# Mutations in an antibody Fv directed at a Corynebacterium SseB N-terminal domain protein

The antibody covers a patch of strands and loops on the SseB protein N-terminal domain-containing protein from Corynebacterium. This surface combines basic side chains with a largely nonpolar stretch built around a proline.

Target sequence, which may be a single domain of the protein: MGILDSLRNLLGADAVPRLVDYPEELAMTEVDALEVHTAHITPDTKEILVIITLDPRAFRLAKSTTEPLRMTCGKNRPVTWIPVRKEALPALDPTLGWIIPLSPATREELSALDDDTAEVELKSVNVGLVVTEVVI

Starting Fv: VH: EVQLVQSGAEVKKPGESLKISCKGSGYDFDNAYIGWVRQMPGKGLEWMGIINEARSFLRYSPSFQGQVTISADKSISTAYLQWSSLKASDTAMYYCAREDIDPNQPTGFDYWGQGTLVTVSS VL: QSVLTQPPSVSGAPGQRVTISCTGSSSNIGDGNNVHWYQQLPGTAPKLLIYGNDDRPSGVPDRFSGSKSGTSASLAITGLQSEDEADYYCQSADLSLKRYVFGGGTKLTVL

Residues are numbered sequentially along each chain, not by an antibody scheme. All structures and effects on binding described here are computational predictions, and none is a laboratory measurement. Each round mutates the incumbent, the best design so far.

## Round 1: light-chain D94T

Light-chain Asp94, in CDR-L3, only grazes target Thr95. With threonine in its place, predicted binding is far weaker. The variant cannot be placed reliably on the target, so its contacts offer no explanation. A β-branched side chain may disturb the shape of the loop.

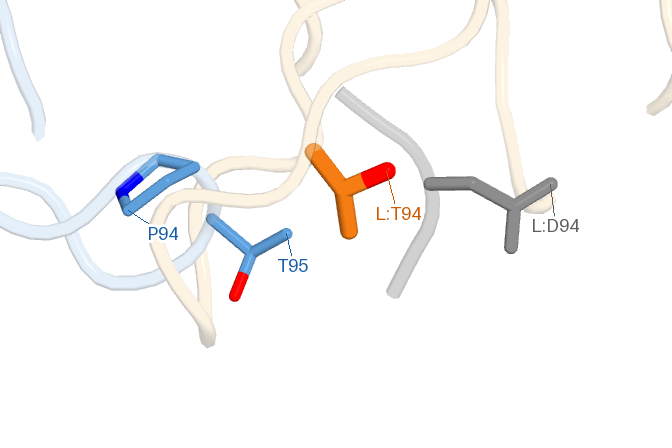
Light-chain D94T laid onto the earlier design's pose, with the old side chain gray, the new one orange, and target Pro94 and Thr95 blue. Only one of the repeated predictions is pictured each time, with dashes for its possible hydrogen bonds; only those that persist from model to model count as bonds in the text.

## Round 2: light-chain N34D

Light-chain Asn34, in CDR-L1, lies against target Lys75 and hydrogen-bonds to its backbone. The aspartate variant ranks far lower than the incumbent, and its binding mode is uncertain. Aspartate cannot donate a hydrogen bond as the amide does, which may matter more than its charge beside the lysine.

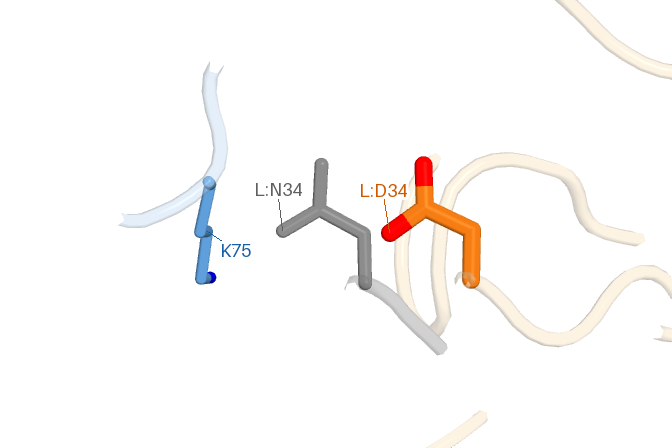
Light-chain N34D beside target Lys75.

## Round 3: light-chain N34Q

Glutamine keeps the amide with which light-chain Asn34 engages target Lys75, on a longer side chain. Predicted affinity falls. Both the backbone hydrogen bond and the packing persist, so the contacts do not account for the loss. The site plausibly suits an amide at the shorter reach of asparagine.

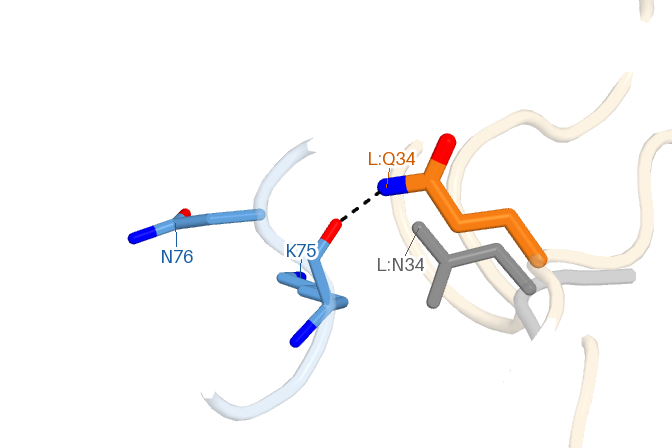
Light-chain N34Q with target Lys75 and Asn76.

## Round 4: light-chain D94S

Serine replaces light-chain Asp94, which sits at the edge of target Thr95. Predicted binding is essentially unchanged, and the starting design remains the incumbent. Ser94 makes the same marginal contact, while the heavy chain gains contacts with target Lys46 and Thr38 to no net benefit. The charge appears dispensable, which points to threonine's shape as the problem in round 1.

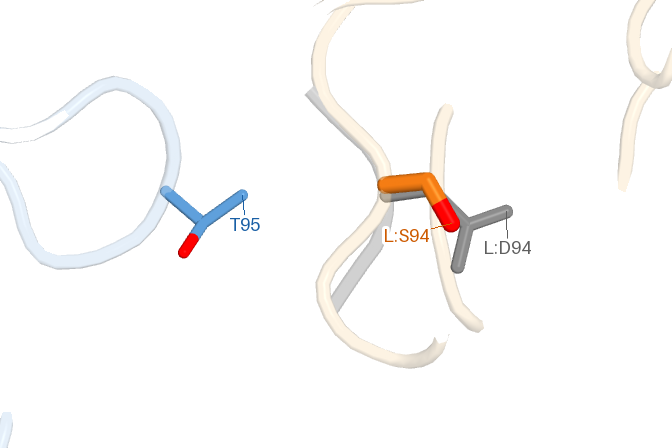
Light-chain D94S near target Thr95.

## Round 5: heavy-chain Y33F

Heavy-chain Tyr33, in CDR-H1, rests on target Leu92 and hydrogen-bonds to its backbone. Removing the hydroxyl makes predicted binding far stronger, and this variant becomes the incumbent.

Phe33 still meets target Leu92, but the antibody shifts. Heavy-chain Asn104 now lies against target Glu35 and hydrogen-bonds to the backbones of Val36 and Arg77. Heavy-chain Phe57 leaves target Ala91, and heavy-chain Ile101 leaves target Trp98. The hydroxyl may have held the Fv in a position that kept CDR-H3 from engaging fully.

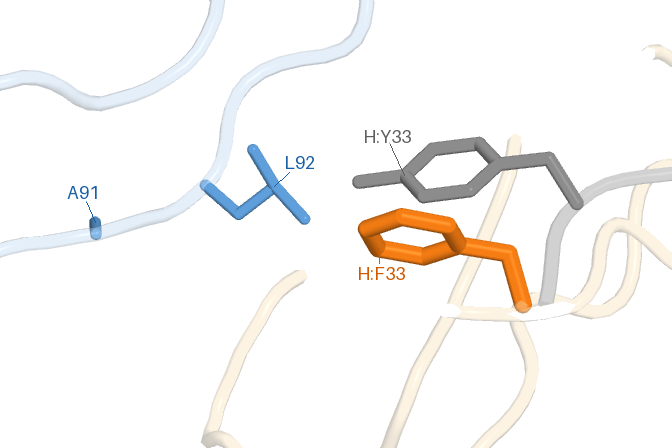
Heavy-chain Y33F with target Ala91 and Leu92.

## Round 6: light-chain D31A

In the new incumbent, light-chain Asp31 of CDR-L1 contacts target Met28, and its backbone hydrogen-bonds to target Arg70. The alanine variant ranks about level and is not kept. The Met28 contact disappears, but the hydrogen bond survives, presumably because it needs no particular side chain.

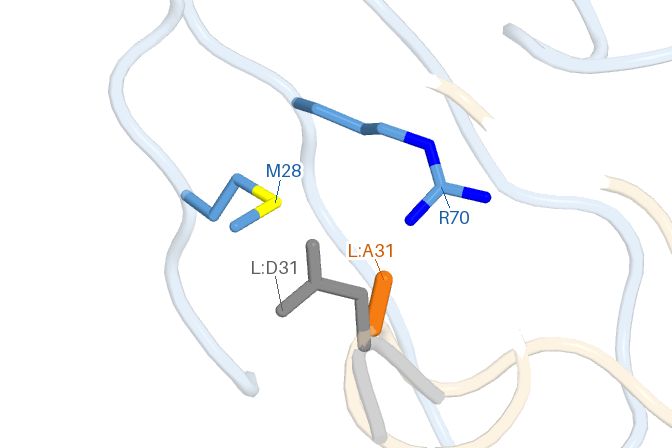
Light-chain D31A with target Met28 and Arg70.

## Round 7: light-chain L95I

Light-chain Leu95, in CDR-L3, nestles against target Met28, Arg70 and Thr95. With isoleucine, predicted affinity holds steady, so leucine stays. Ile95 keeps these partners and adds a hydrogen bond from its backbone to target Tyr22. The isomers seem to fill the space about equally well.

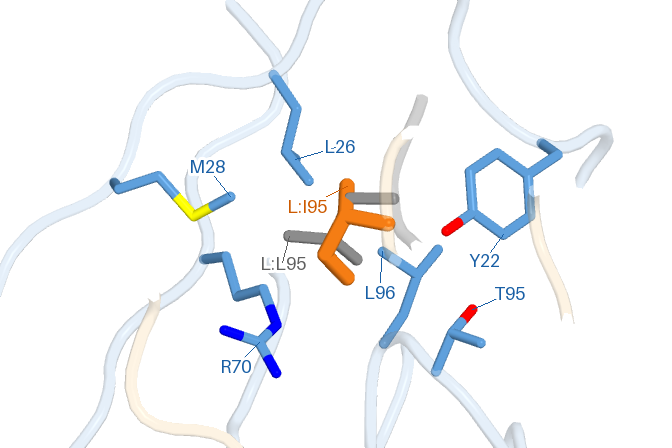
Light-chain L95I among target Tyr22, Met28, Arg70 and Thr95.

## Round 8: light-chain K98R

Light-chain Lys98, also in CDR-L3, lies along target Tyr22. Arginine makes no appreciable difference to predicted binding, and the incumbent stands. Arg98 meets the same tyrosine, suggesting that either long, basic side chain serves.

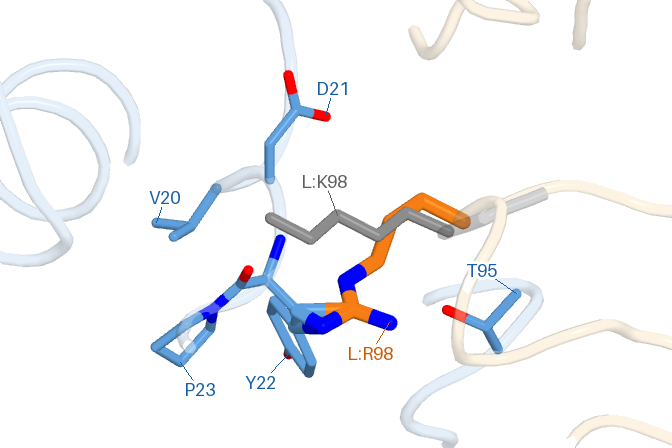
Light-chain K98R near target Val20, Asp21, Tyr22 and Pro23.

## Round 9: heavy-chain P106D

Heavy-chain Pro106, in CDR-H3, presses against target Arg77. Predicted affinity rises with aspartate, and P106D joins Y33F in the incumbent.

Asp106 hardly reaches target Arg77 and forms no salt bridge, but the backbone of heavy-chain Gln105 gains a hydrogen bond to that arginine. Heavy-chain Phe33 and Phe57 lose contact with target Leu92 and Asp93, respectively. Removing the proline ring may let the loop settle around Arg77, and a negative charge may suit this basic region.

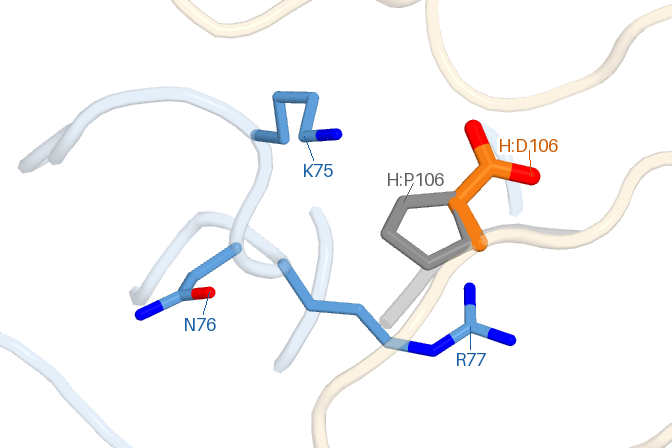
Heavy-chain P106D with target Lys75, Asn76 and Arg77.

## Round 10: light-chain L95I

Isoleucine again replaces light-chain Leu95, which still touches target Met28, Arg70 and Thr95 in the updated incumbent. The ranking scarcely moves, and the mutation is not carried forward. Ile95 forms the backbone hydrogen bond to target Tyr22 but now packs only against Met28, a gain and a loss that may offset each other.

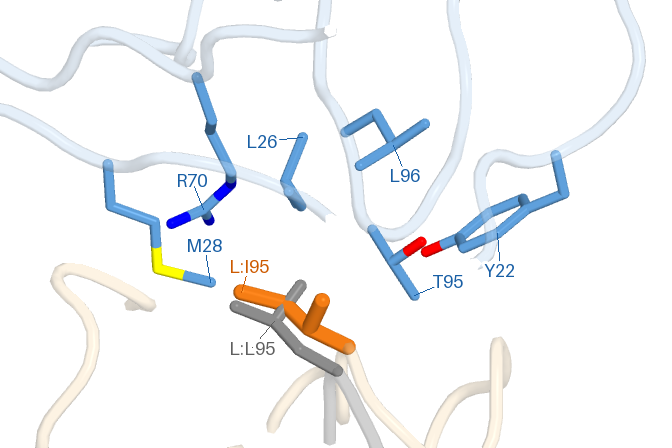
Light-chain L95I with target Tyr22, Met28, Arg70 and Thr95.

## Round 11: heavy-chain F57Y

Heavy-chain Phe57, in CDR-H2, sits against target Pro94. Adding a hydroxyl leaves predicted binding much the same, so phenylalanine is retained. Tyr57 keeps the proline contact and both touches and hydrogen-bonds to target Asp93. The new bond may only repay the cost of displacing water from the polar groups.

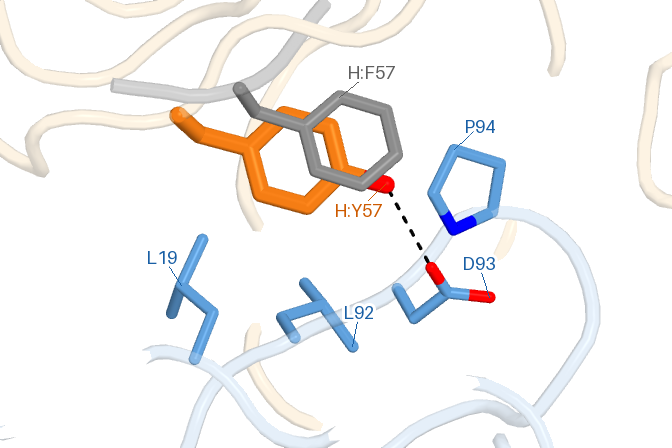
Heavy-chain F57Y near target Leu92, Asp93 and Pro94.

## Round 12: light-chain D31A

Light-chain Asp31 now engages the target only through a hydrogen bond from its backbone to Arg70. With alanine the design ranks alongside the incumbent, which stays in place. Ala31 preserves the bond and contacts target Met28, while light-chain Leu95 loses that methionine. The side chain again seems to matter little.

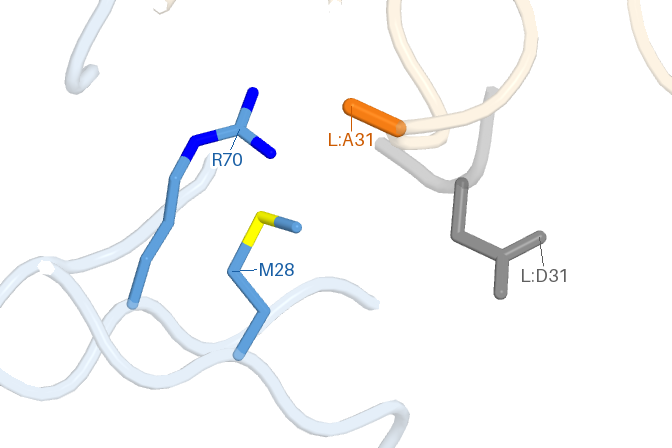
Light-chain D31A with target Met28 and Arg70, the old binder laid onto the new pose.

## Round 13: light-chain Y100V

Light-chain Tyr100, in CDR-L3, leans on target Pro94. Predicted affinity is about the same with the much smaller valine, and the mutation is not adopted. Val100 merely brushes target Thr95, while heavy-chain Phe57 regains target Asp93. The heavy chain may cover this loop well enough to make the tyrosine ring dispensable.

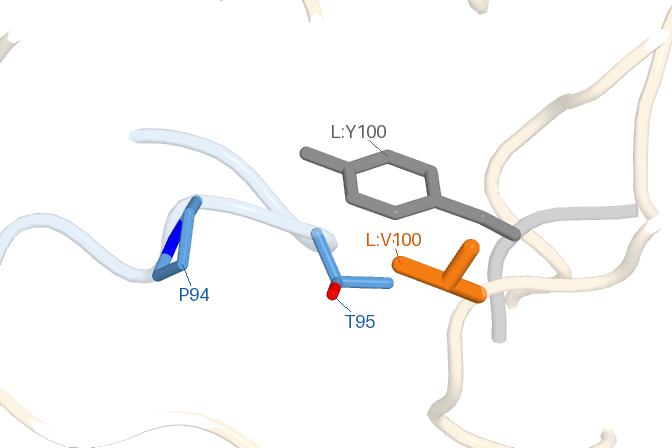
Light-chain Y100V beside target Pro94 and Thr95.

## Round 14: heavy-chain I101A

Heavy-chain Ile101, in CDR-H3, makes a nonpolar contact with target Leu92. Trimming it to alanine gives stronger predicted binding and a new incumbent.

Ala101 only skims target Arg77 and Leu92. Elsewhere, heavy-chain Pro103 gains packing against target Trp98, heavy-chain Phe57 meets target Asp93, and heavy-chain Arg59 trades contact with target Tyr22 for a hydrogen bond to Thr95. Light-chain Asp31 loses its bond to target Arg70, and light-chain Leu95 leaves target Thr95. The smaller side chain probably gives the heavy-chain loops room to seat more favorably.

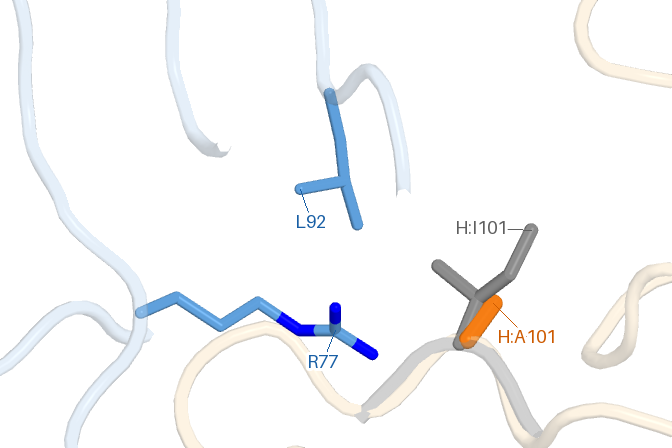
Heavy-chain I101A with target Arg77 and Leu92.

## Heavy-chain Y33F, P106D and I101A together

The best design carries these three mutations and the original light chain. It ranks far higher than the starting Fv, and its interface is predicted with confidence.

Final Fv: VH: EVQLVQSGAEVKKPGESLKISCKGSGYDFDNAFIGWVRQMPGKGLEWMGIINEARSFLRYSPSFQGQVTISADKSISTAYLQWSSLKASDTAMYYCAREDADPNQDTGFDYWGQGTLVTVSS VL: QSVLTQPPSVSGAPGQRVTISCTGSSSNIGDGNNVHWYQQLPGTAPKLLIYGNDDRPSGVPDRFSGSKSGTSASLAITGLQSEDEADYYCQSADLSLKRYVFGGGTKLTVL

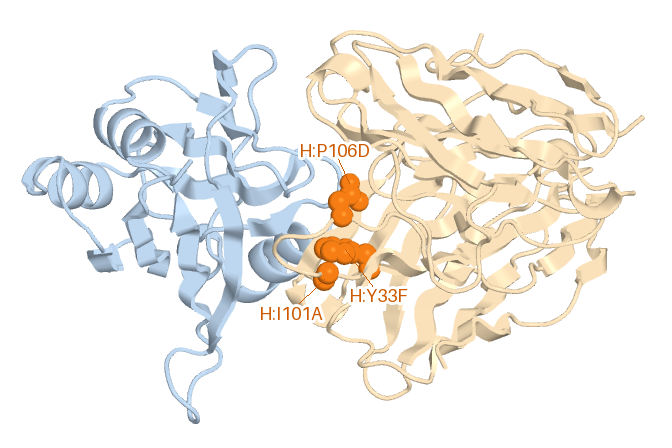
The whole final complex, with the target pale blue, the binder pale orange, and the side chains changed by heavy-chain Y33F, P106D and I101A as orange spheres.

## What the target wants from a binder

The predictions favor a CDR-H3 that fits closely around target Arg77. Heavy-chain Glu99 supplies a salt bridge, and the backbones of heavy-chain Asp100, Asp102, Asn104 and Gln105 supply hydrogen bonds. Heavy-chain Pro103 and Asn104 also cover the target strand from Glu35 to Thr38, with Pro103 reaching Trp98. Alanine is preferred to isoleucine at heavy-chain position 101, and aspartate to proline at 106, although both make little direct contact.

Around target Pro94, the favored design presents nonpolar heavy-chain Phe33, Ile50 and Phe57, with heavy-chain Arg59 pairing with target Asp93. Target Lys75 is held by acidic light-chain Asp54 and Asp55 and by the short amide of light-chain Asn34. Light-chain positions 31, 95, 98 and 100 and heavy-chain position 57 tolerate the mutations tried, without benefit.

The predictions disfavor tyrosine at heavy-chain position 33, aspartate or glutamine at light-chain position 34, and threonine at light-chain position 94, where aspartate and serine both serve. An added hydrogen bond does not by itself raise predicted affinity here. Each retained mutation gives up a direct interaction while CDR-H3 gains others.